Mutations in a minibinder against a LytTR family protein

The target was a LytTR family DNA-binding domain-containing protein from Thermoanaerobacterium thermosaccharolyticum.

Target sequence: MKDCLIKRKFNDSSNIIEVRCGDDIKLINANDIYFIEANRKKTFFYTTYEDFLSNTSRSDVYKLLNKKIFFKTSRSYIVNLYKVYSIKSVNRTSLEISFRNKNKKAYLSKKLYYEFRNRLKDILNQPVEMKAN

Starting binder sequence: EEEEMDEDDREELREVTEHFVRMSRDLLRAYARGEPLSPDNRETLEGMAEYFRERRRRSPEAAAKLAAAEYVLRLFRRRE

In silico complex, binder last:
């Protein structure tokens, strides 16, 4: 999985992202992504089926994601709002985000809490369940 | 190297600025209605102010937004 690159998005209504890892190509449903963690020059994808590393910047990955679903919770994290299970304060500057059926945690900068909370409220006003596009 | 601000840093500044503008507009309306600044909103606004403060020498926009954030905080403090 080293040197994976996010190459393109099929269209705005599609949840499918093409990931190229050397010569290999994967088609990933964005709805299966819990969150993405930036670490130095790389992004790490935490998904339902596998976790993998990409040589694509957080900003470039974010350009391919549906912004109604994904939120930049800090410089280090992009979080799927539909996967959030709980949030709790862990210090003066950060909130910890937990996910159902995923042991890894993401983090939210408190400076972004107002917008994050508004986004979650918008989701709660959606129909009974989240729908894949 | 753009030691002070690369494209990722500029994009983040743009996004935090957009969030600040929306939040400050809401807070000023709440202020006009006589509503207090909640502890959560105070903590968020102070975090935004610190974010802008750290970047004020690299960006005139950050300097302007720092001044705006501090102004909103002062408005609520006068009432307290």
């Amino acid at each position: 999985m080293k040197d994976c690159l996010i190459k393109r998005k099929f269209n705005d209504s599609s949840n499918i992202i093409e990931v190229r890892c050397g010569d290999d190509i994967k088609l990933i449903n964005a709805n299966d992504i819990y969150f993405i963690e930036a670490n130095r020059k790389k992004t790490f994808f935490y998904t339902t089926y596998e976790d993998f590393l990409s040589n694509t910047s957080r900003s470039d990955v974010y350009k391919l994601l549906n912004k109604k679903i994904f939120f930049k919770t800090s410089r280090s994290y992009i979080v799927n709002l539909y996967k959030v299970y709980s949030i709790k304060s862990v210090n003066r500057t950060s909130l910890e985000i937990s996910f159902r059926n995923k042991n890894k945690k993401a983090y939210l900068s408190k400076k972004l809490y107002y917008e994050f909370r508004n986004r979650l409220k918008d989701i709660l006003n959606q129909p009974v369940e989240m729908k894949a596009n | 190297e753009e030691e002070e601000m690369d494209e990722d840093d500029r994009e983040e500044l743009r996004e935090v600025t957009e969030h600040f503008v929306r939040m400050s507009r809401d807070l000023l309306r709440a202020y006009a209605r006589g509503e207090p600044l909640s502890p959560d909103n105070r903590e968020t606004l102070e975090g935004m102010a610190e974010y802008f403060r750290e970047r004020r020498r690299r960006s005139p926009e950050a300097a302007a937004k720092l001044a705006a954030a501090e102004y909103v905080l002062r408005l609520f403090r006068r009432r307290e």

All structures and outcomes here came from computation, and none was measured in an assay.

Variant 1. M23L changed a methionine in the binder's first helix that rested on target Tyr114. Given this mutation, the binder was predicted to bind worse than the parent sequence, here the starting design. The complex could not be modelled reliably, leaving the cause unclear.

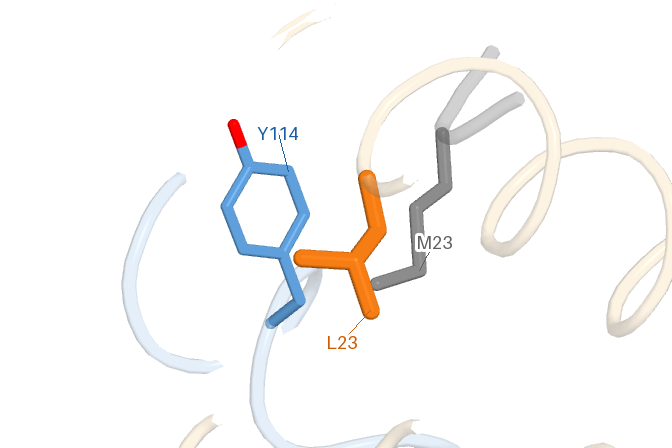
M23L beside target Tyr114, with the old side chain gray, the new one orange and target residues blue. Here and below, any dashes link polar atoms that lie close in one sampled model; the text follows the consensus of the predictions, so the two can differ.

Variant 2. M23F+T44Q altered Met23 and, in the second helix, Thr44, which hydrogen-bonded to the backbone of target Lys110 and touched Lys111. Carrying both, the binder was expected to bind far worse than the parent. Its placement was uncertain, and either larger side chain could have been responsible.

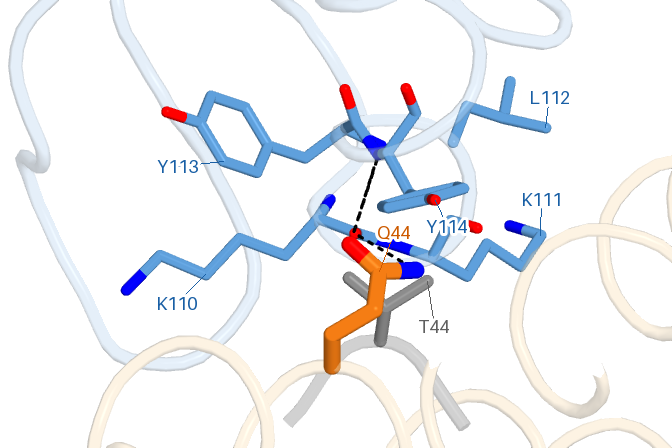
T44Q with target residues Lys110 through Tyr114.

Variant 3. E15D+M23L shortened first-helix Glu15, which formed a salt bridge with target Lys72, and replaced Met23 against target Tyr114. In the prediction, this variant performed about on par with the parent, which was retained. Asp15 and Leu23 preserved both contacts, and binder Glu11 also paired with Lys72, perhaps offsetting a cost of leucine.

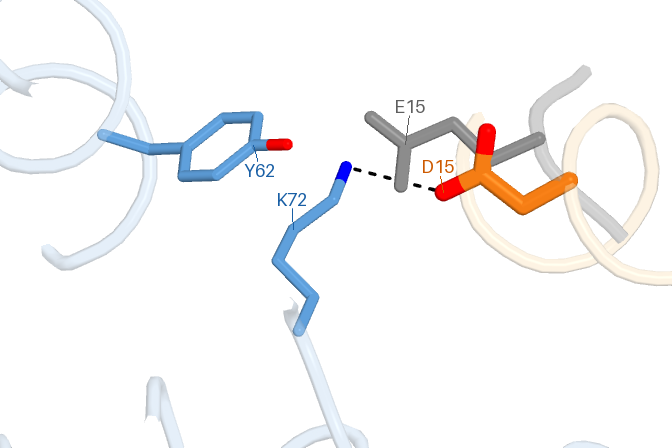
E15D with target Tyr62 and Lys72.

Variant 4. R14A+D40E+G47A changed Arg14, which had no stable target contact, and two second-helix residues: Asp40, against target Tyr113, and Gly47, which grazed target Lys111. Following these mutations, predicted binding was greatly enhanced, and this became the parent sequence. Ala14 stayed clear, Glu40 still met Tyr113, and Ala47 lay against target Lys110 and Lys111. Binder Glu11 gained a salt bridge to target Lys72. Alanine may have filled a gap and steadied the helix, though no mutation was tested alone.

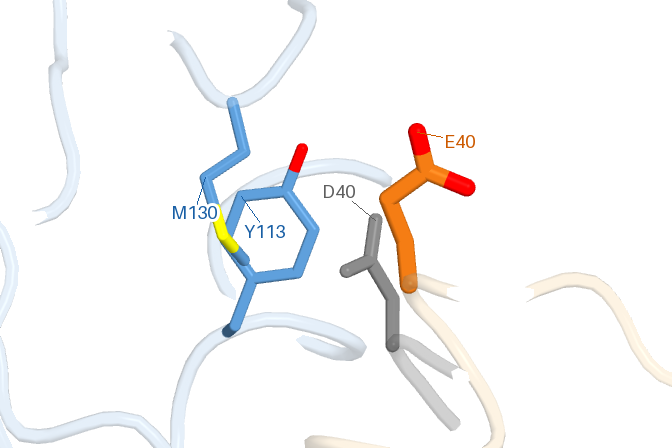
D40E with target Tyr113 and Met130.

Variant 5. E12D+A47D replaced first-helix Glu12, which leaned on and formed a salt bridge with target Arg75, and Ala47, against target Lys110 and Lys111. Benchmarked against the parent, it ranked far lower for predicted binding. Asp12 touched Arg75 without the bridge, and binder Glu11 lost target Lys72. Asp47 hydrogen-bonded to the Lys111 backbone but left Lys110. The lost charge pairs probably outweighed that bond and a new contact between binder His19 and target Leu112.

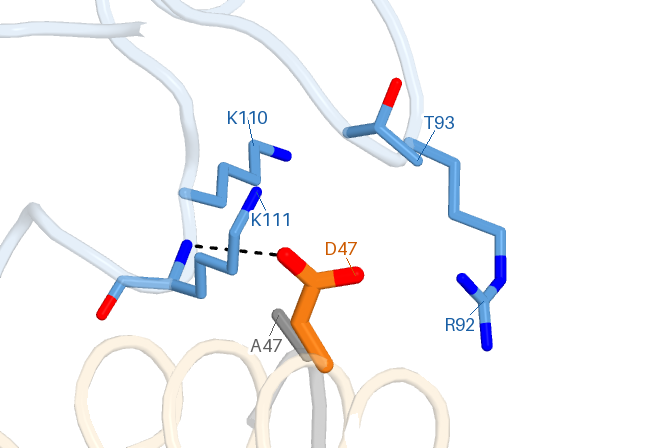
A47D with target Arg92, Thr93, Lys110 and Lys111.

Variant 6. E12K+Y51K substituted Glu12, the partner of target Arg75, and second-helix Tyr51, which lay against target Lys111. For this variant, predicted binding deteriorated sharply. No dependable arrangement emerged, but adding positive charges opposite arginine and lysine would plausibly cause repulsion.

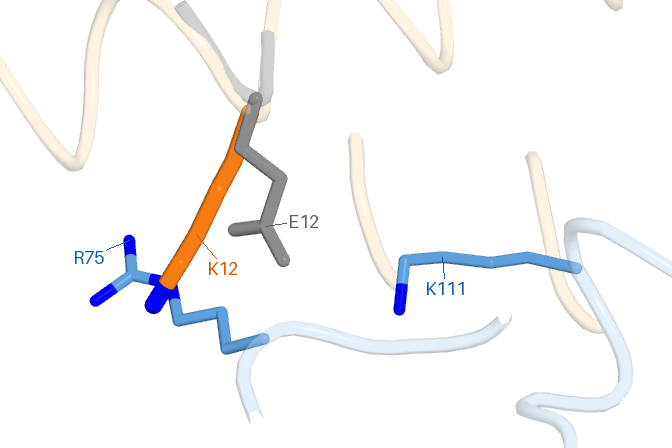
E12K, laid onto the earlier design's pose, with target Arg75 and Lys111.

Variant 7. E11F+E12D changed the binder glutamates paired with target Lys72 and Arg75, respectively. Given these mutations, the binder was predicted to bind worse than the parent. Phe11 only brushed Lys72, and Asp12 switched to target Arg58. One new salt bridge apparently did not replace the original two.

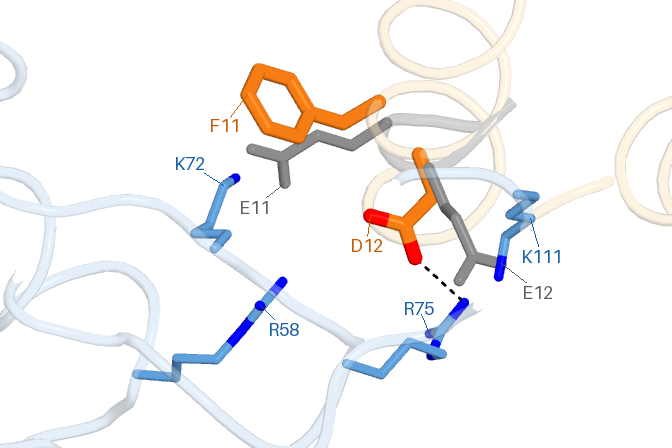
E11F+E12D with target Arg58, Lys72, Arg75 and Lys111.

Variant 8. M23L was applied to the current parent, where Met23 still rested on target Tyr114. Carrying it, the binder was expected to bind worse. Leu23 also touched Tyr114, so the contacts did not explain the loss. Flexible methionine may fit the ring better, although leucine had been tolerated alongside E15D.

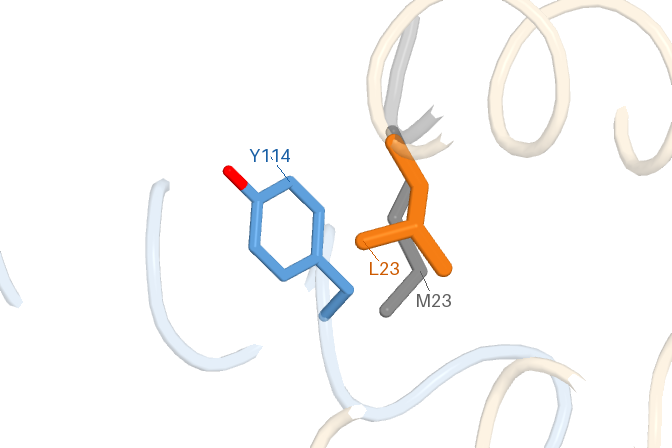
M23L beside target Tyr114.

Variant 9. D8K+E43Y+M48Q altered first-helix Asp8, at the fringe of target Arg75, and second-helix Glu43 and Met48. Glu43 formed a salt bridge along target Lys110, while Met48 touched Lys111. The variant performed far worse than the parent in the prediction, with no reliable docking. Removing two acids and adding a lysine probably suited this basic surface poorly, though the individual effects were unresolved.

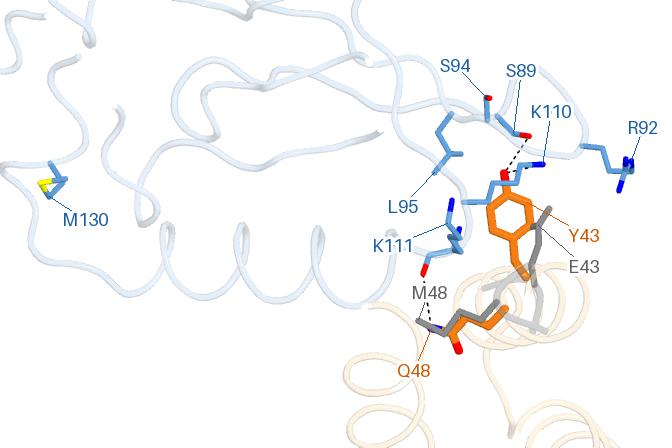
E43Y+M48Q amid target residues including Arg92, Lys110 and Lys111.

Variant 10. E43D+A47Y shortened Glu43, paired with target Lys110, and enlarged Ala47, against target Lys110 and Lys111. Following these mutations, predicted binding was greatly reduced. Asp43 kept the salt bridge with less packing, and Tyr47 additionally reached target Thr93. Binder Glu12 and His19 gained contacts, but Thr44 lost target Lys111. The bulky ring may have disturbed the second helix's seating.

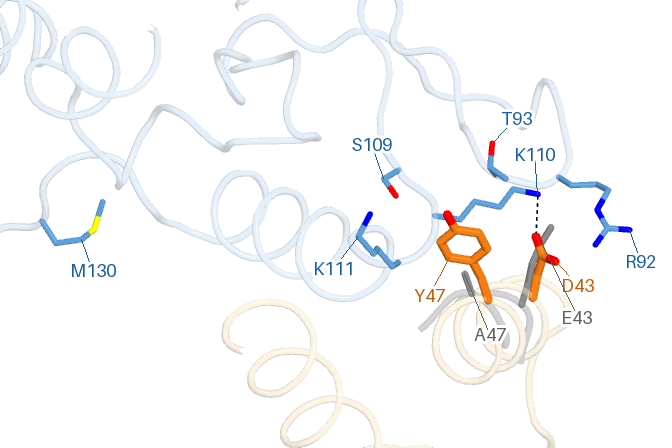
E43D+A47Y amid target residues including Thr93, Lys110 and Lys111.

Variant 11. Y51Q removed the binder's aromatic ring lying against target Lys111. Benchmarked against the parent, it ranked far lower for predicted binding. Gln51 still touched Lys111 and added a hydrogen bond, and binder Glu12 gained a salt bridge to it, while binder Arg55 approached the similarly charged target Arg75. A broad ring probably suited the lysine's hydrocarbon chain better than a polar amide did.

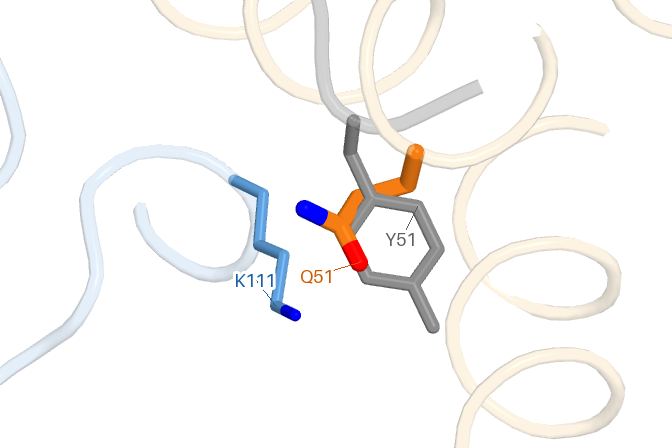
Y51Q beside target Lys111.

Variant 12. D9E+T44M lengthened first-helix Asp9, which formed a salt bridge with target Arg75, and Thr44, which touched target Lys111. For this variant, predicted binding deteriorated severely. The binder could not be placed with confidence. Crowding at position 44 was possible, as with glutamine, but Glu9 could also have contributed.

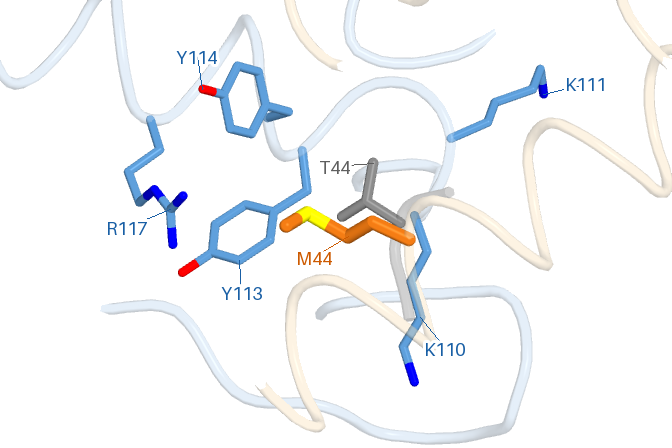
T44M amid target residues including Lys111, Tyr113 and Tyr114.

Variant 13. D9E+D26Q changed Asp9, paired with target Arg75, and first-helix Asp26, which touched and hydrogen-bonded to target Tyr114. Given both, the binder was predicted to bind far worse than the parent. Each new residue only skimmed its partner, and binder Arg55 neared Arg75. The shorter aspartates seemed better matched to these distances.

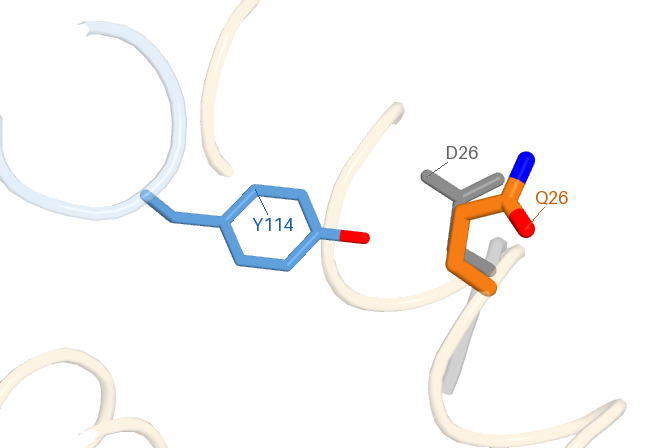
D26Q beside target Tyr114.

Variant 14. E15T+H19G replaced Glu15, paired with target Lys72, and first-helix His19, against target Glu115. Carrying these mutations, the binder was expected to bind better, and it became the parent sequence. The binder shifted: Thr15 settled against target Phe71, Leu112 and Glu115, while Gly19 made only faint contact. Binder Asp8 gained salt bridges to target Arg58 and Lys72, and Glu12 met Lys111, although binder Asn41 and Thr44 lost contacts. The smaller pair perhaps let the first helix sit closer.

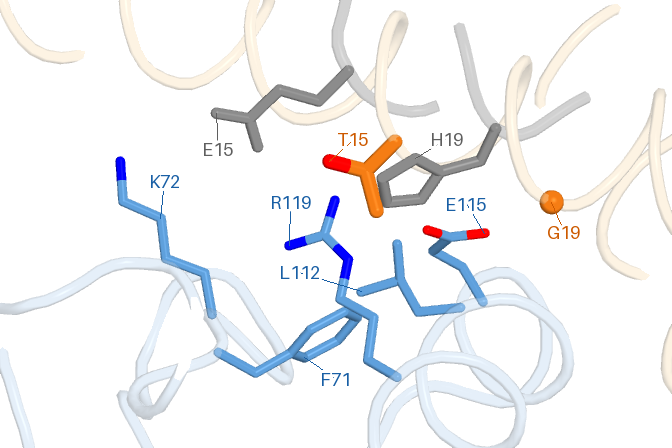
E15T+H19G amid target residues including Phe71, Leu112 and Glu115.

Variant 15. R22I replaced a first-helix arginine that touched target Tyr114 and Asn118 and formed a salt bridge with Glu115. The variant performed about on par with the parent in the prediction, and Arg22 was kept. Ile22 retained only the Tyr114 contact, suggesting that the salt bridge was dispensable.

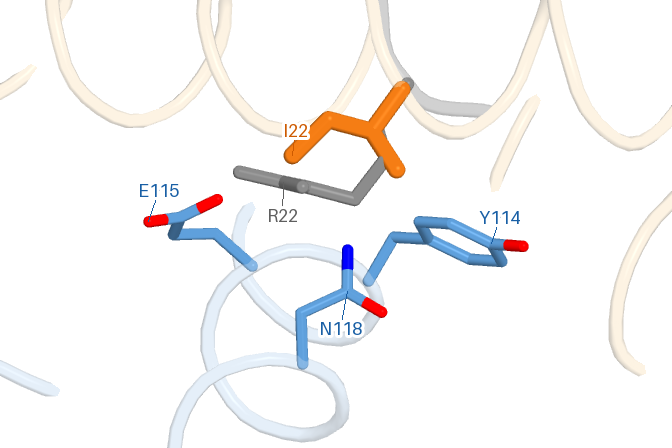
R22I with target Tyr114, Glu115 and Asn118.

Variant 16. E12I+A47D changed Glu12, now bridging target Arg75 and Lys111, and Ala47, against target Lys110 and Lys111. Following these mutations, predicted binding was strongly reduced. Ile12 touched Arg75 but could form neither bridge, Asp47 made only glancing contacts, and binder Met48 lost Lys111. Lost charge pairing and looser packing probably both mattered.

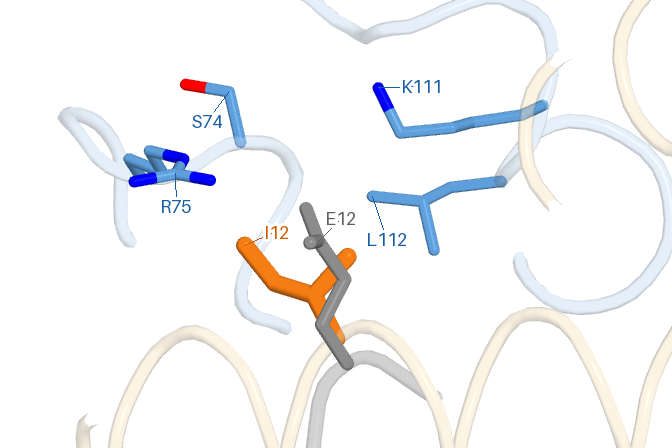
E12I with target Ser74, Arg75, Lys111 and Leu112.

Variant 17. T44V exchanged a hydroxyl for a methyl on Thr44, by now only loosely near target Lys110, Tyr113 and Tyr114. Benchmarked against the parent, it ranked higher for predicted binding and became the parent sequence. Val44 nestled against Tyr113, and binder Asp26 gained a salt bridge to target Arg117. With threonine's original hydrogen bond already gone, a nonpolar residue of similar size probably suited the ring better.

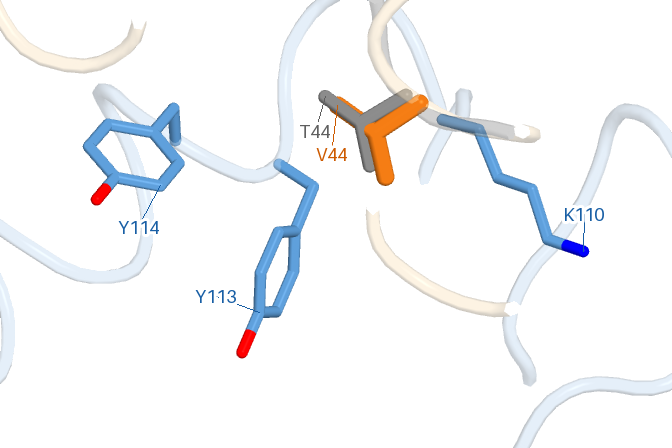
T44V with target Lys110, Tyr113 and Tyr114.

Variant 18. D9N+E11Y+D26Q neutralized three binder acids paired with target Arg75, Lys72 and Arg117, respectively; Asp26 also engaged target Tyr114. For this variant, predicted binding deteriorated. Asn9 hydrogen-bonded to Arg75, Tyr11 to the Lys72 backbone, and Gln26 to Arg117 but no longer Tyr114. Binder Glu12 and Val16 lost target Lys111 and Leu112, respectively. Neutral hydrogen bonds seemed inadequate substitutes for the salt bridges.

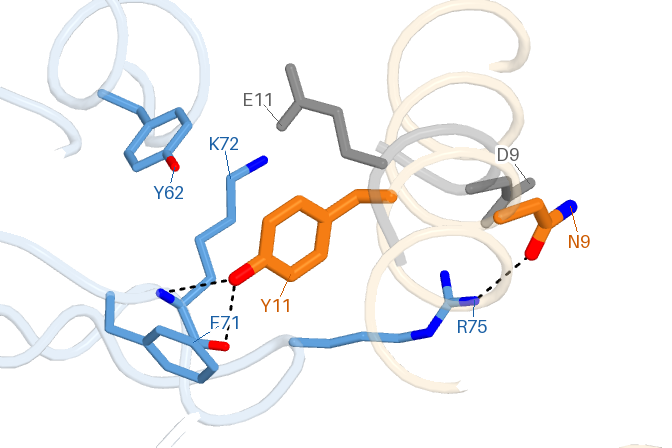
D9N+E11Y with target Tyr62, Phe71, Lys72 and Arg75.

Variant 19. E12D shortened the glutamate that bridged target Arg75 and Lys111 and lay along the latter. Given this mutation, the binder was predicted to bind worse than the parent. Asp12 kept Arg75 but lost Lys111 entirely, suggesting that reach mattered as well as charge.

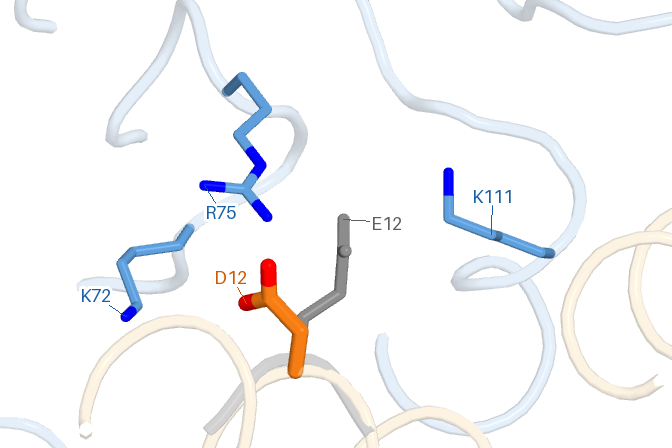
E12D with target Lys72, Arg75 and Lys111.

The best design overall was variant 17, carrying R14A+E15T+H19G+D40E+T44V+G47A. Its interface was modelled with confidence, and it was predicted to bind far better than the starting design.

Final binder sequence: EEEEMDEDDREELATVTEGFVRMSRDLLRAYARGEPLSPENREVLEAMAEYFRERRRRSPEAAAKLAAAEYVLRLFRRRE

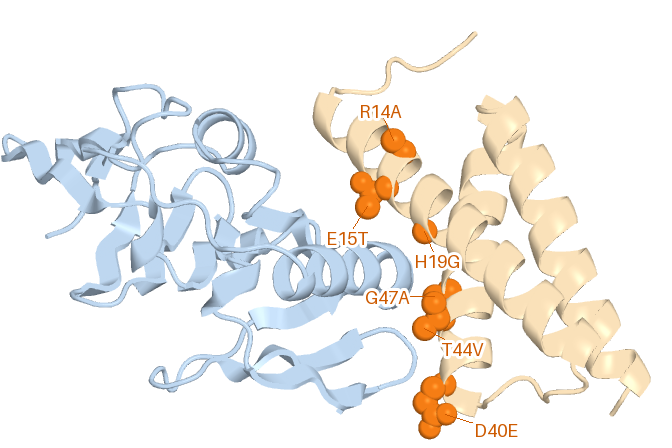
The final complex, with the target pale blue, the binder pale orange and side chains differing from the start as orange spheres.

The predictions favored acids facing the target's basic residues: binder Asp8, Asp9, Glu11 and Glu12 around target Arg58, Lys72 and Arg75, Glu43 at target Lys110, and Asp26 at target Tyr114 and Arg117. The clearest evidence was at position 12, where glutamate could also reach target Lys111.

They also favored close packing, with binder Met23 on target Tyr114, compact nonpolar Val44 on target Tyr113, and aromatic Tyr51 on target Lys111, each supported by a single mutation. Binder Val16, Ala47 and Met48 also met Lys111. Small residues at binder positions 15, 19 and 47 appeared helpful, though only in combinations, with Thr15 against target Phe71 and Leu112. Position 22 tolerated isoleucine.

The predictions argued against shortening Glu12 or trading Tyr51's ring for an amide. Less certainly, since these mutations came in groups, they disfavored neutralizing or reversing the acids facing the basic residues, lengthening positions 9 or 44, and placing bulk or negative charge at position 47.